A binder at this site, on a cupin domain-containing protein from Pseudomonadota, has to satisfy two kinds of chemistry. An exposed strand edge offers backbone hydrogen bonds, while the neighbouring surface mixes aromatic rings with polar and positively charged side chains.

Target sequence: MIIRQAQVPPHVNAKPGWGRVDTFRLSDAGALTQFGASLQVLSPGAKASIRHWHEHVDEFLFVVSGEVTVTENDGHHTLVPGDAACWPAGIANGHTVSNRSDAPCSYLIVGTRGLDQSGHYVADPDNPDATNGRADG

Starting binder, a 71-residue minibinder: MKLRLTIGDSSFIADASNPDYVEIVFIKPGDKRKIIVRVPKSQLPDFLLSPEIMNFFGASDDDEPIIEEIN

Every structure and outcome here is computed, and none comes from a binding measurement. Each step makes swaps in the parent sequence, the best binder so far, and is compared with it.

## Step 1: S42A and A59I

What do S42A, in helix 1, and A59I, in a loop, do together?

Result: Predicted affinity falls. Binder A59 has a backbone hydrogen bond to target H11, whereas I59 only grazes H11 and N13. Position 42 stays peripheral. The lost bond may matter, but neither swap is isolated.

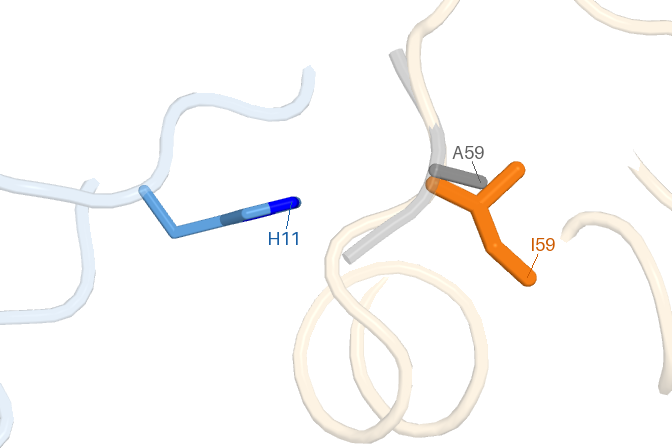
A59I beside target H11, with the old side chain gray, the new one orange and target residues blue. Here and below, any dashes link polar atoms that lie close in one sampled model; the description keeps to bonds found in a majority of the models.

## Step 2: R33Q and E52K

How does the binder fare with R33Q in a loop and E52K in helix 2?

Result: The pair is predicted to be neutral. Binder K52 keeps the backbone bond to target A48 but trades a hydrogen bond with Y121 for bonds to H52 and H54. Binder Q33 bonds to the target backbone at G114 and L115. Gains and losses may cancel.

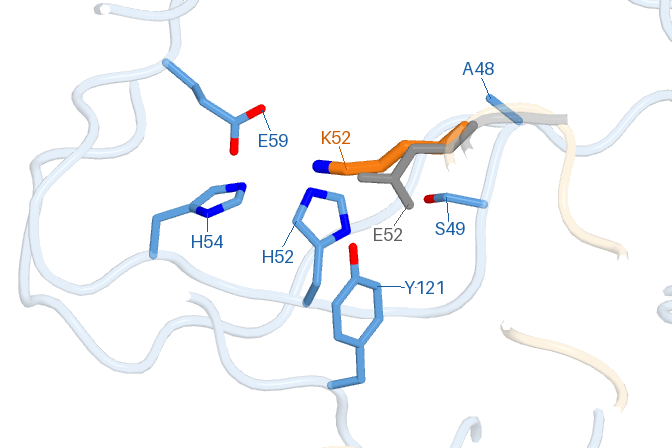
E52K among target A48, S49, H52, H54 and Y121.

## Step 3: I36V and F47D

What follows from I36V in strand 4 with F47D in helix 1?

Result: The variant scores far below the parent sequence, and no reliable complex emerges. Binder I36 normally pairs its backbone with target G119, and F47 rests against target I50 and Y121. A carboxylate in that hydrophobic spot is the likelier culprit, though untested alone.

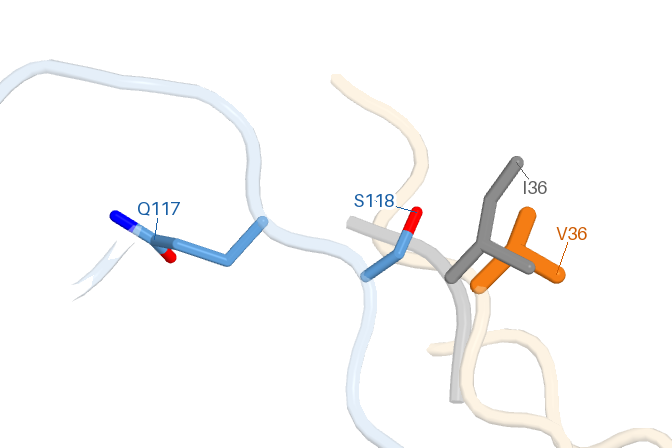
I36V near target Q117 and S118, with the variant laid onto the parent's pose.

## Step 4: I35N and S50L

What happens with I35N in strand 4 and S50L between helices 1 and 2?

Result: Predicted affinity falls sharply, leaving no trustworthy binding arrangement. In the parent, binder I35 only brushes target Q117, while S50 nestles against target W18 and S49. Leucine may crowd this turn, or asparagine may weaken the strand.

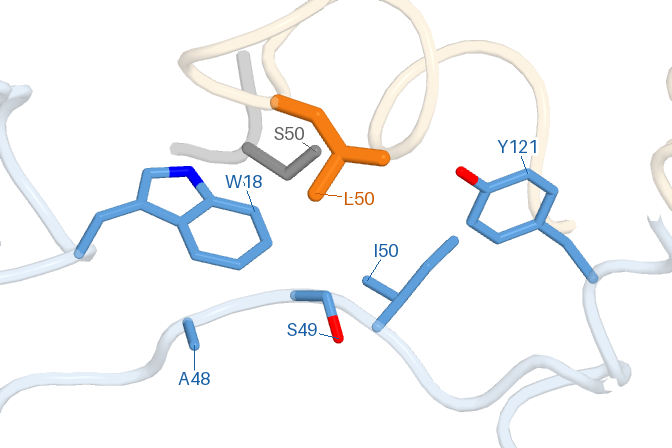
S50L near target W18, A48, S49 and I50.

## Step 5: F47W and A59V

What is the effect of F47W in helix 1 with the loop swap A59V?

Result: The variant scores level with the parent. Binder W47 preserves the packing on target I50 and Y121 and adds a hydrogen bond to Y121. Binder V59 retains its backbone bond to target H11. Lost contacts at binder D46, S50 and N55 may offset the gain.

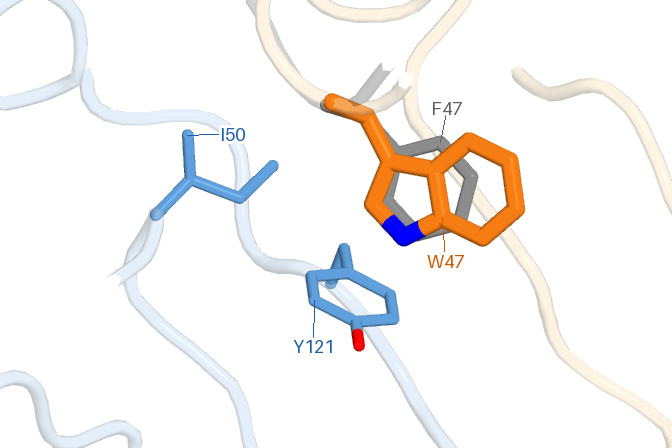
F47W beside target I50 and Y121.

## Step 6: I35F

What does I35F do in strand 4?

Result: The swap is predicted to be beneficial and is carried forward into the parent sequence. Isoleucine hardly reaches target Q117, but phenylalanine lies against it. The broad ring probably covers the glutamine side chain better, adding packing beside the paired strands.

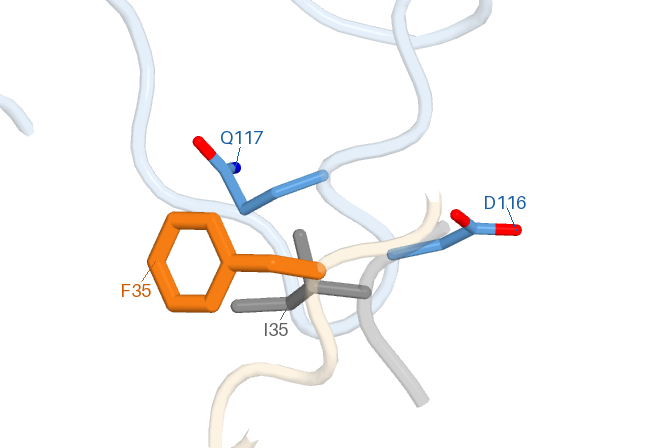
I35F beside target D116 and Q117.

## Step 7: R38K

How does R38K, further along strand 4, compare?

Result: Predicted affinity holds steady. Both residues bond to target G119 and Y121 through the backbone, which suggests that the choice of positive side chain matters little.

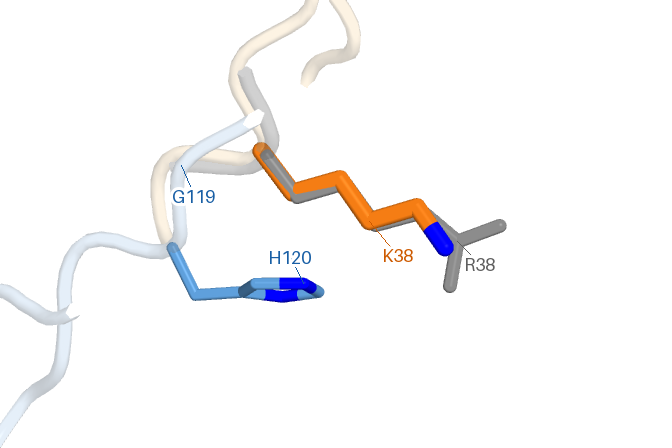
R38K beside target G119 and H120.

## Step 8: Q43F and E64D

What comes of Q43F in helix 1 and E64D in a loop?

Result: The pair underperforms in silico. Binder F43 adds target V122 to its contact with A123, and D64 preserves the salt bridge to target K15. However, binder P40, D46 and F47 lose packing, and binder K28 approaches the like-charged target R25. The interface may have shifted, through either swap.

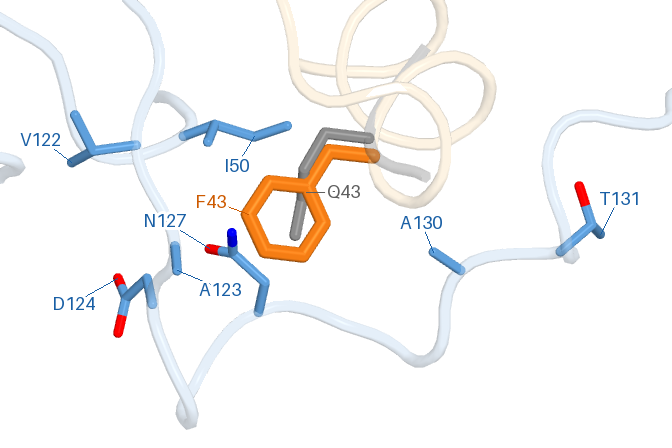
Q43F near target I50, V122, A123 and N127.

## Step 9: N55Y

How does helix 2 respond to N55Y?

Result: The swap is predicted to be deleterious. Binder N55 hydrogen-bonds to target T23 and R25, whereas tyrosine merely leans on H11 and R25. Binder E52 also loses its backbone bond to target A48. The ring seems too bulky for this polar patch.

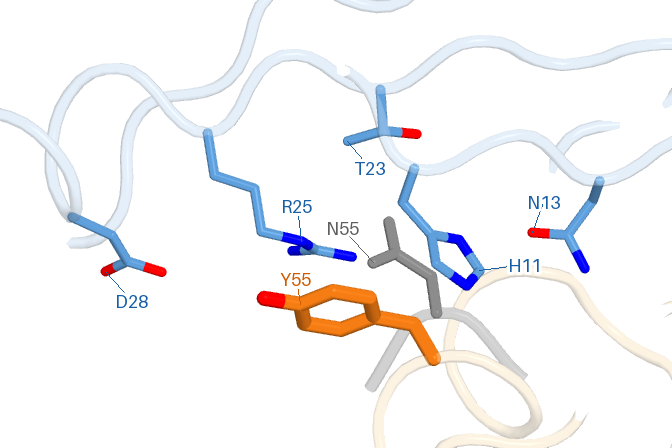
N55Y among target H11, N13, T23 and R25.

## Step 10: N55T

And what does N55T do at the same position?

Result: Predicted affinity is essentially unchanged. Threonine keeps the backbone bond to target R25 and finds hydrogen-bond partners in target H11 and N13. Compact size and polarity appear to matter more than the exact partners.

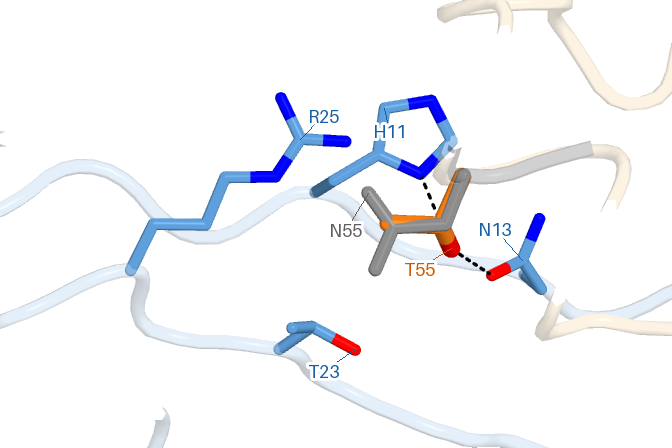
N55T among target H11, N13, T23 and R25.

## Step 11: S42K

What does the charge introduced by S42K do in helix 1?

Result: It is predicted to be neutral. Serine has no consistent target contact, and lysine only skims target A130, so this position probably contributes little.

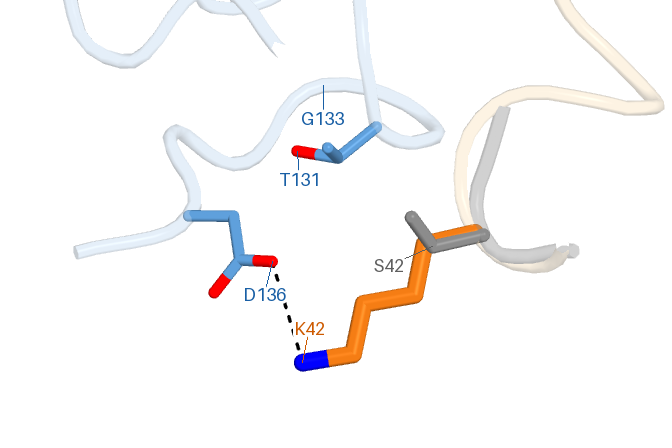
S42K near target T131, G133 and D136.

## Step 12: S50Y

What does S50Y do between helices 1 and 2?

Result: Predicted affinity drops steeply, and the binder has no dependable placement. This swap stands alone, so position 50 accounts for the loss. Together with step 4, it suggests that the space by target W18 and S49 admits only a small residue.

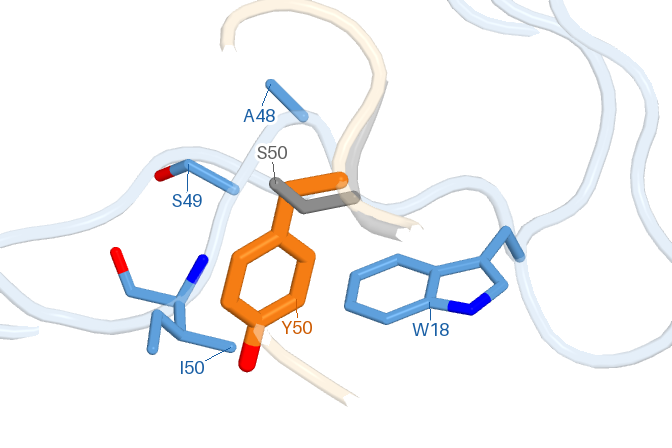
S50Y near target W18, A48, S49 and I50, superposed on the parent's pose.

## Step 13: R33Y and P51Y

How do R33Y in a loop and P51Y at the start of helix 2 fare?

Result: They score below the parent. Binder Y51 keeps proline's neighbours, target N13, W18, V21 and A48, and adds bonds to the target backbone. Binder Y33 leaves target R113 and Q117 for L115. Meanwhile, binder K34 loses its backbone bond to target Q117, and F47 leaves target I50. These losses, or the loss of proline's rigidity, may outweigh the additions.

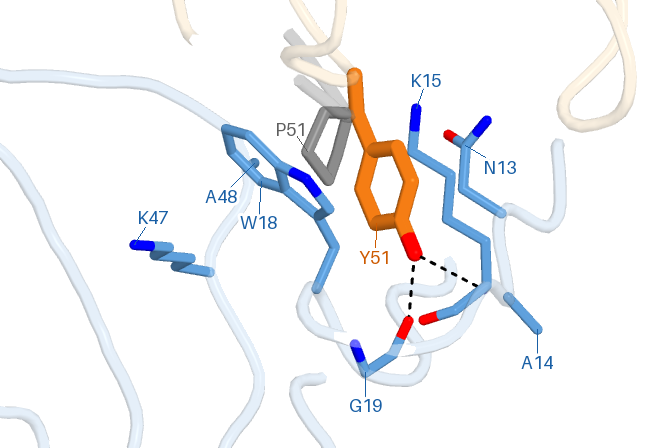
P51Y among target N13, K15, W18, G19 and A48.

## Step 14: D61N and D63S

What happens when D61N and D63S remove negative charge from a loop?

Result: The variant ties with the parent in silico. Hydrogen bonds to target A14 and K15 persist, largely through backbone atoms, so these charges appear dispensable.

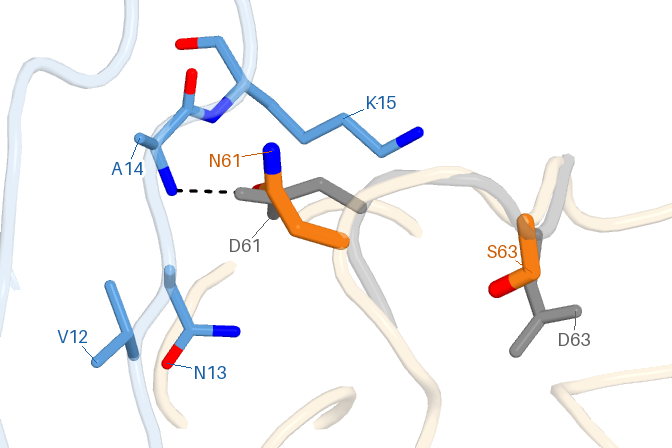
D61N and D63S near target N13, A14 and K15.

## Step 15: I36A

What is the effect of I36A in strand 4?

Result: Predicted affinity stays about the same. Alanine gives up packing on target S118 but keeps the backbone bond to G119, and binder D46 gains a bond to target N127. This tolerance strengthens the suspicion that F47D caused the loss in step 3.

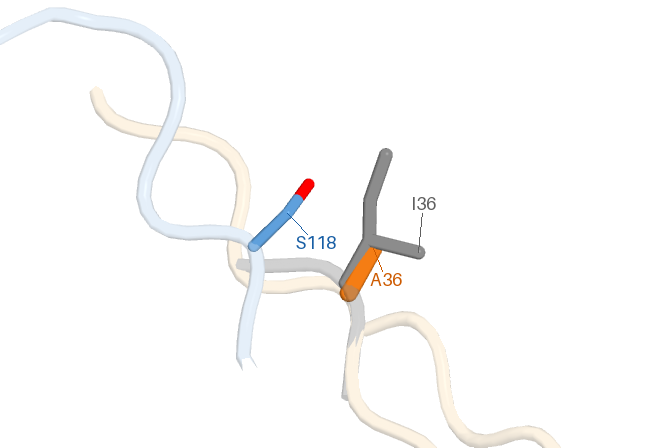
I36A beside target S118.

## Step 16: D46S and F47P

How does helix 1 take D46S with F47P?

Result: The pair is predicted to be strongly deleterious, with no credible bound structure. In the parent, binder D46 touches target W18, and F47 covers target I50 and Y121. Proline removes the ring and may break the helix, although D46S could contribute.

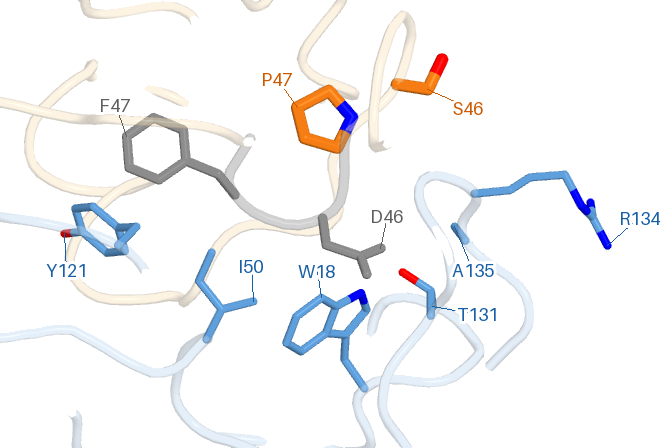
D46S and F47P near target W18, I50 and Y121, overlaid on the parent's pose.

## Step 17: D46E

What does lengthening the side chain with D46E do?

Result: Predicted affinity falls. Glutamate still touches target W18, reaches I50 and bonds to the backbone of A130. Yet binder S50 and N55 lose packing, and the bond to target H11 passes from binder A59 to N55. The extra reach may displace the binder.

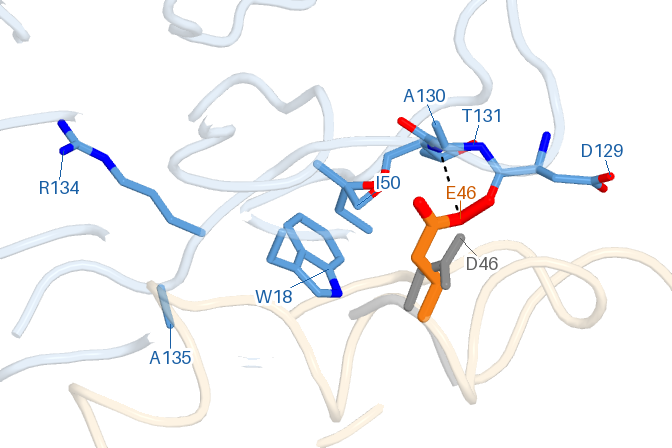
D46E among target W18, I50, A130 and R134.

## Step 18: I36T and P40A

What do I36T and P40A, both in strand 4, do together?

Result: The pair outperforms the parent in silico and is carried forward. Binder T36 pairs its backbone with target Q117 as well as G119. Binder A40 has the backbone NH that proline lacks and now bonds to target Y121. Binder Q43 and D46 also gain bonds to target N127. Extended strand pairing is a plausible cause, but neither swap can be credited alone.

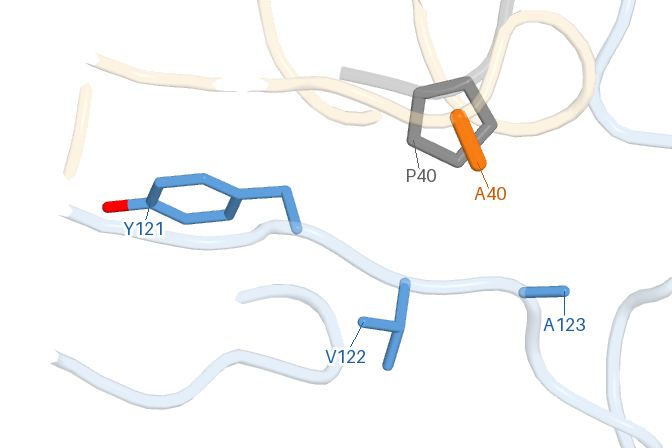
P40A beside target Y121, V122 and A123.

## What this target wants

The best design carries I35F, I36T and P40A. It scores far above the start, and its interface is predicted with confidence.

Final sequence: MKLRLTIGDSSFIADASNPDYVEIVFIKPGDKRKFTVRVAKSQLPDFLLSPEIMNFFGASDDDEPIIEEIN

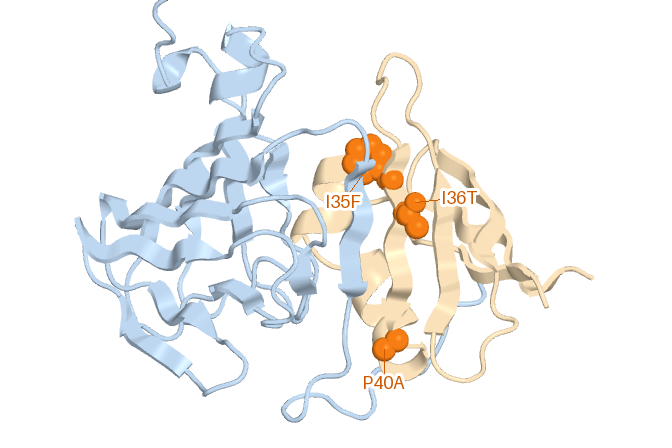
The final complex, with the target pale blue, the binder pale orange and the changed side chains as orange spheres.

The predictions favor a binder strand, residues 34 to 40, whose backbone pairs with target L115, Q117, G119 and Y121. Along it, they favor phenylalanine at 35 against target Q117, and threonine at 36 combined with alanine at 40. Position 38 accepts arginine or lysine.

Around helices 1 and 2, they favor an aromatic residue at binder 47 against target I50 and Y121, a small residue at 50 beside target W18, and a compact polar one at 55 near target H11 and T23. Aspartate is preferred to glutamate at 46. The binder loop after helix 2 holds target K15 through backbone bonds and a salt bridge from E64, and tolerates neutral residues at 61 and 63.

The predictions argue against bulk at binder 50 or 55 and, from paired swaps only, against aspartate or proline at 47. They also caution against large residues at 43 and 51, where added contacts come alongside losses elsewhere in the interface.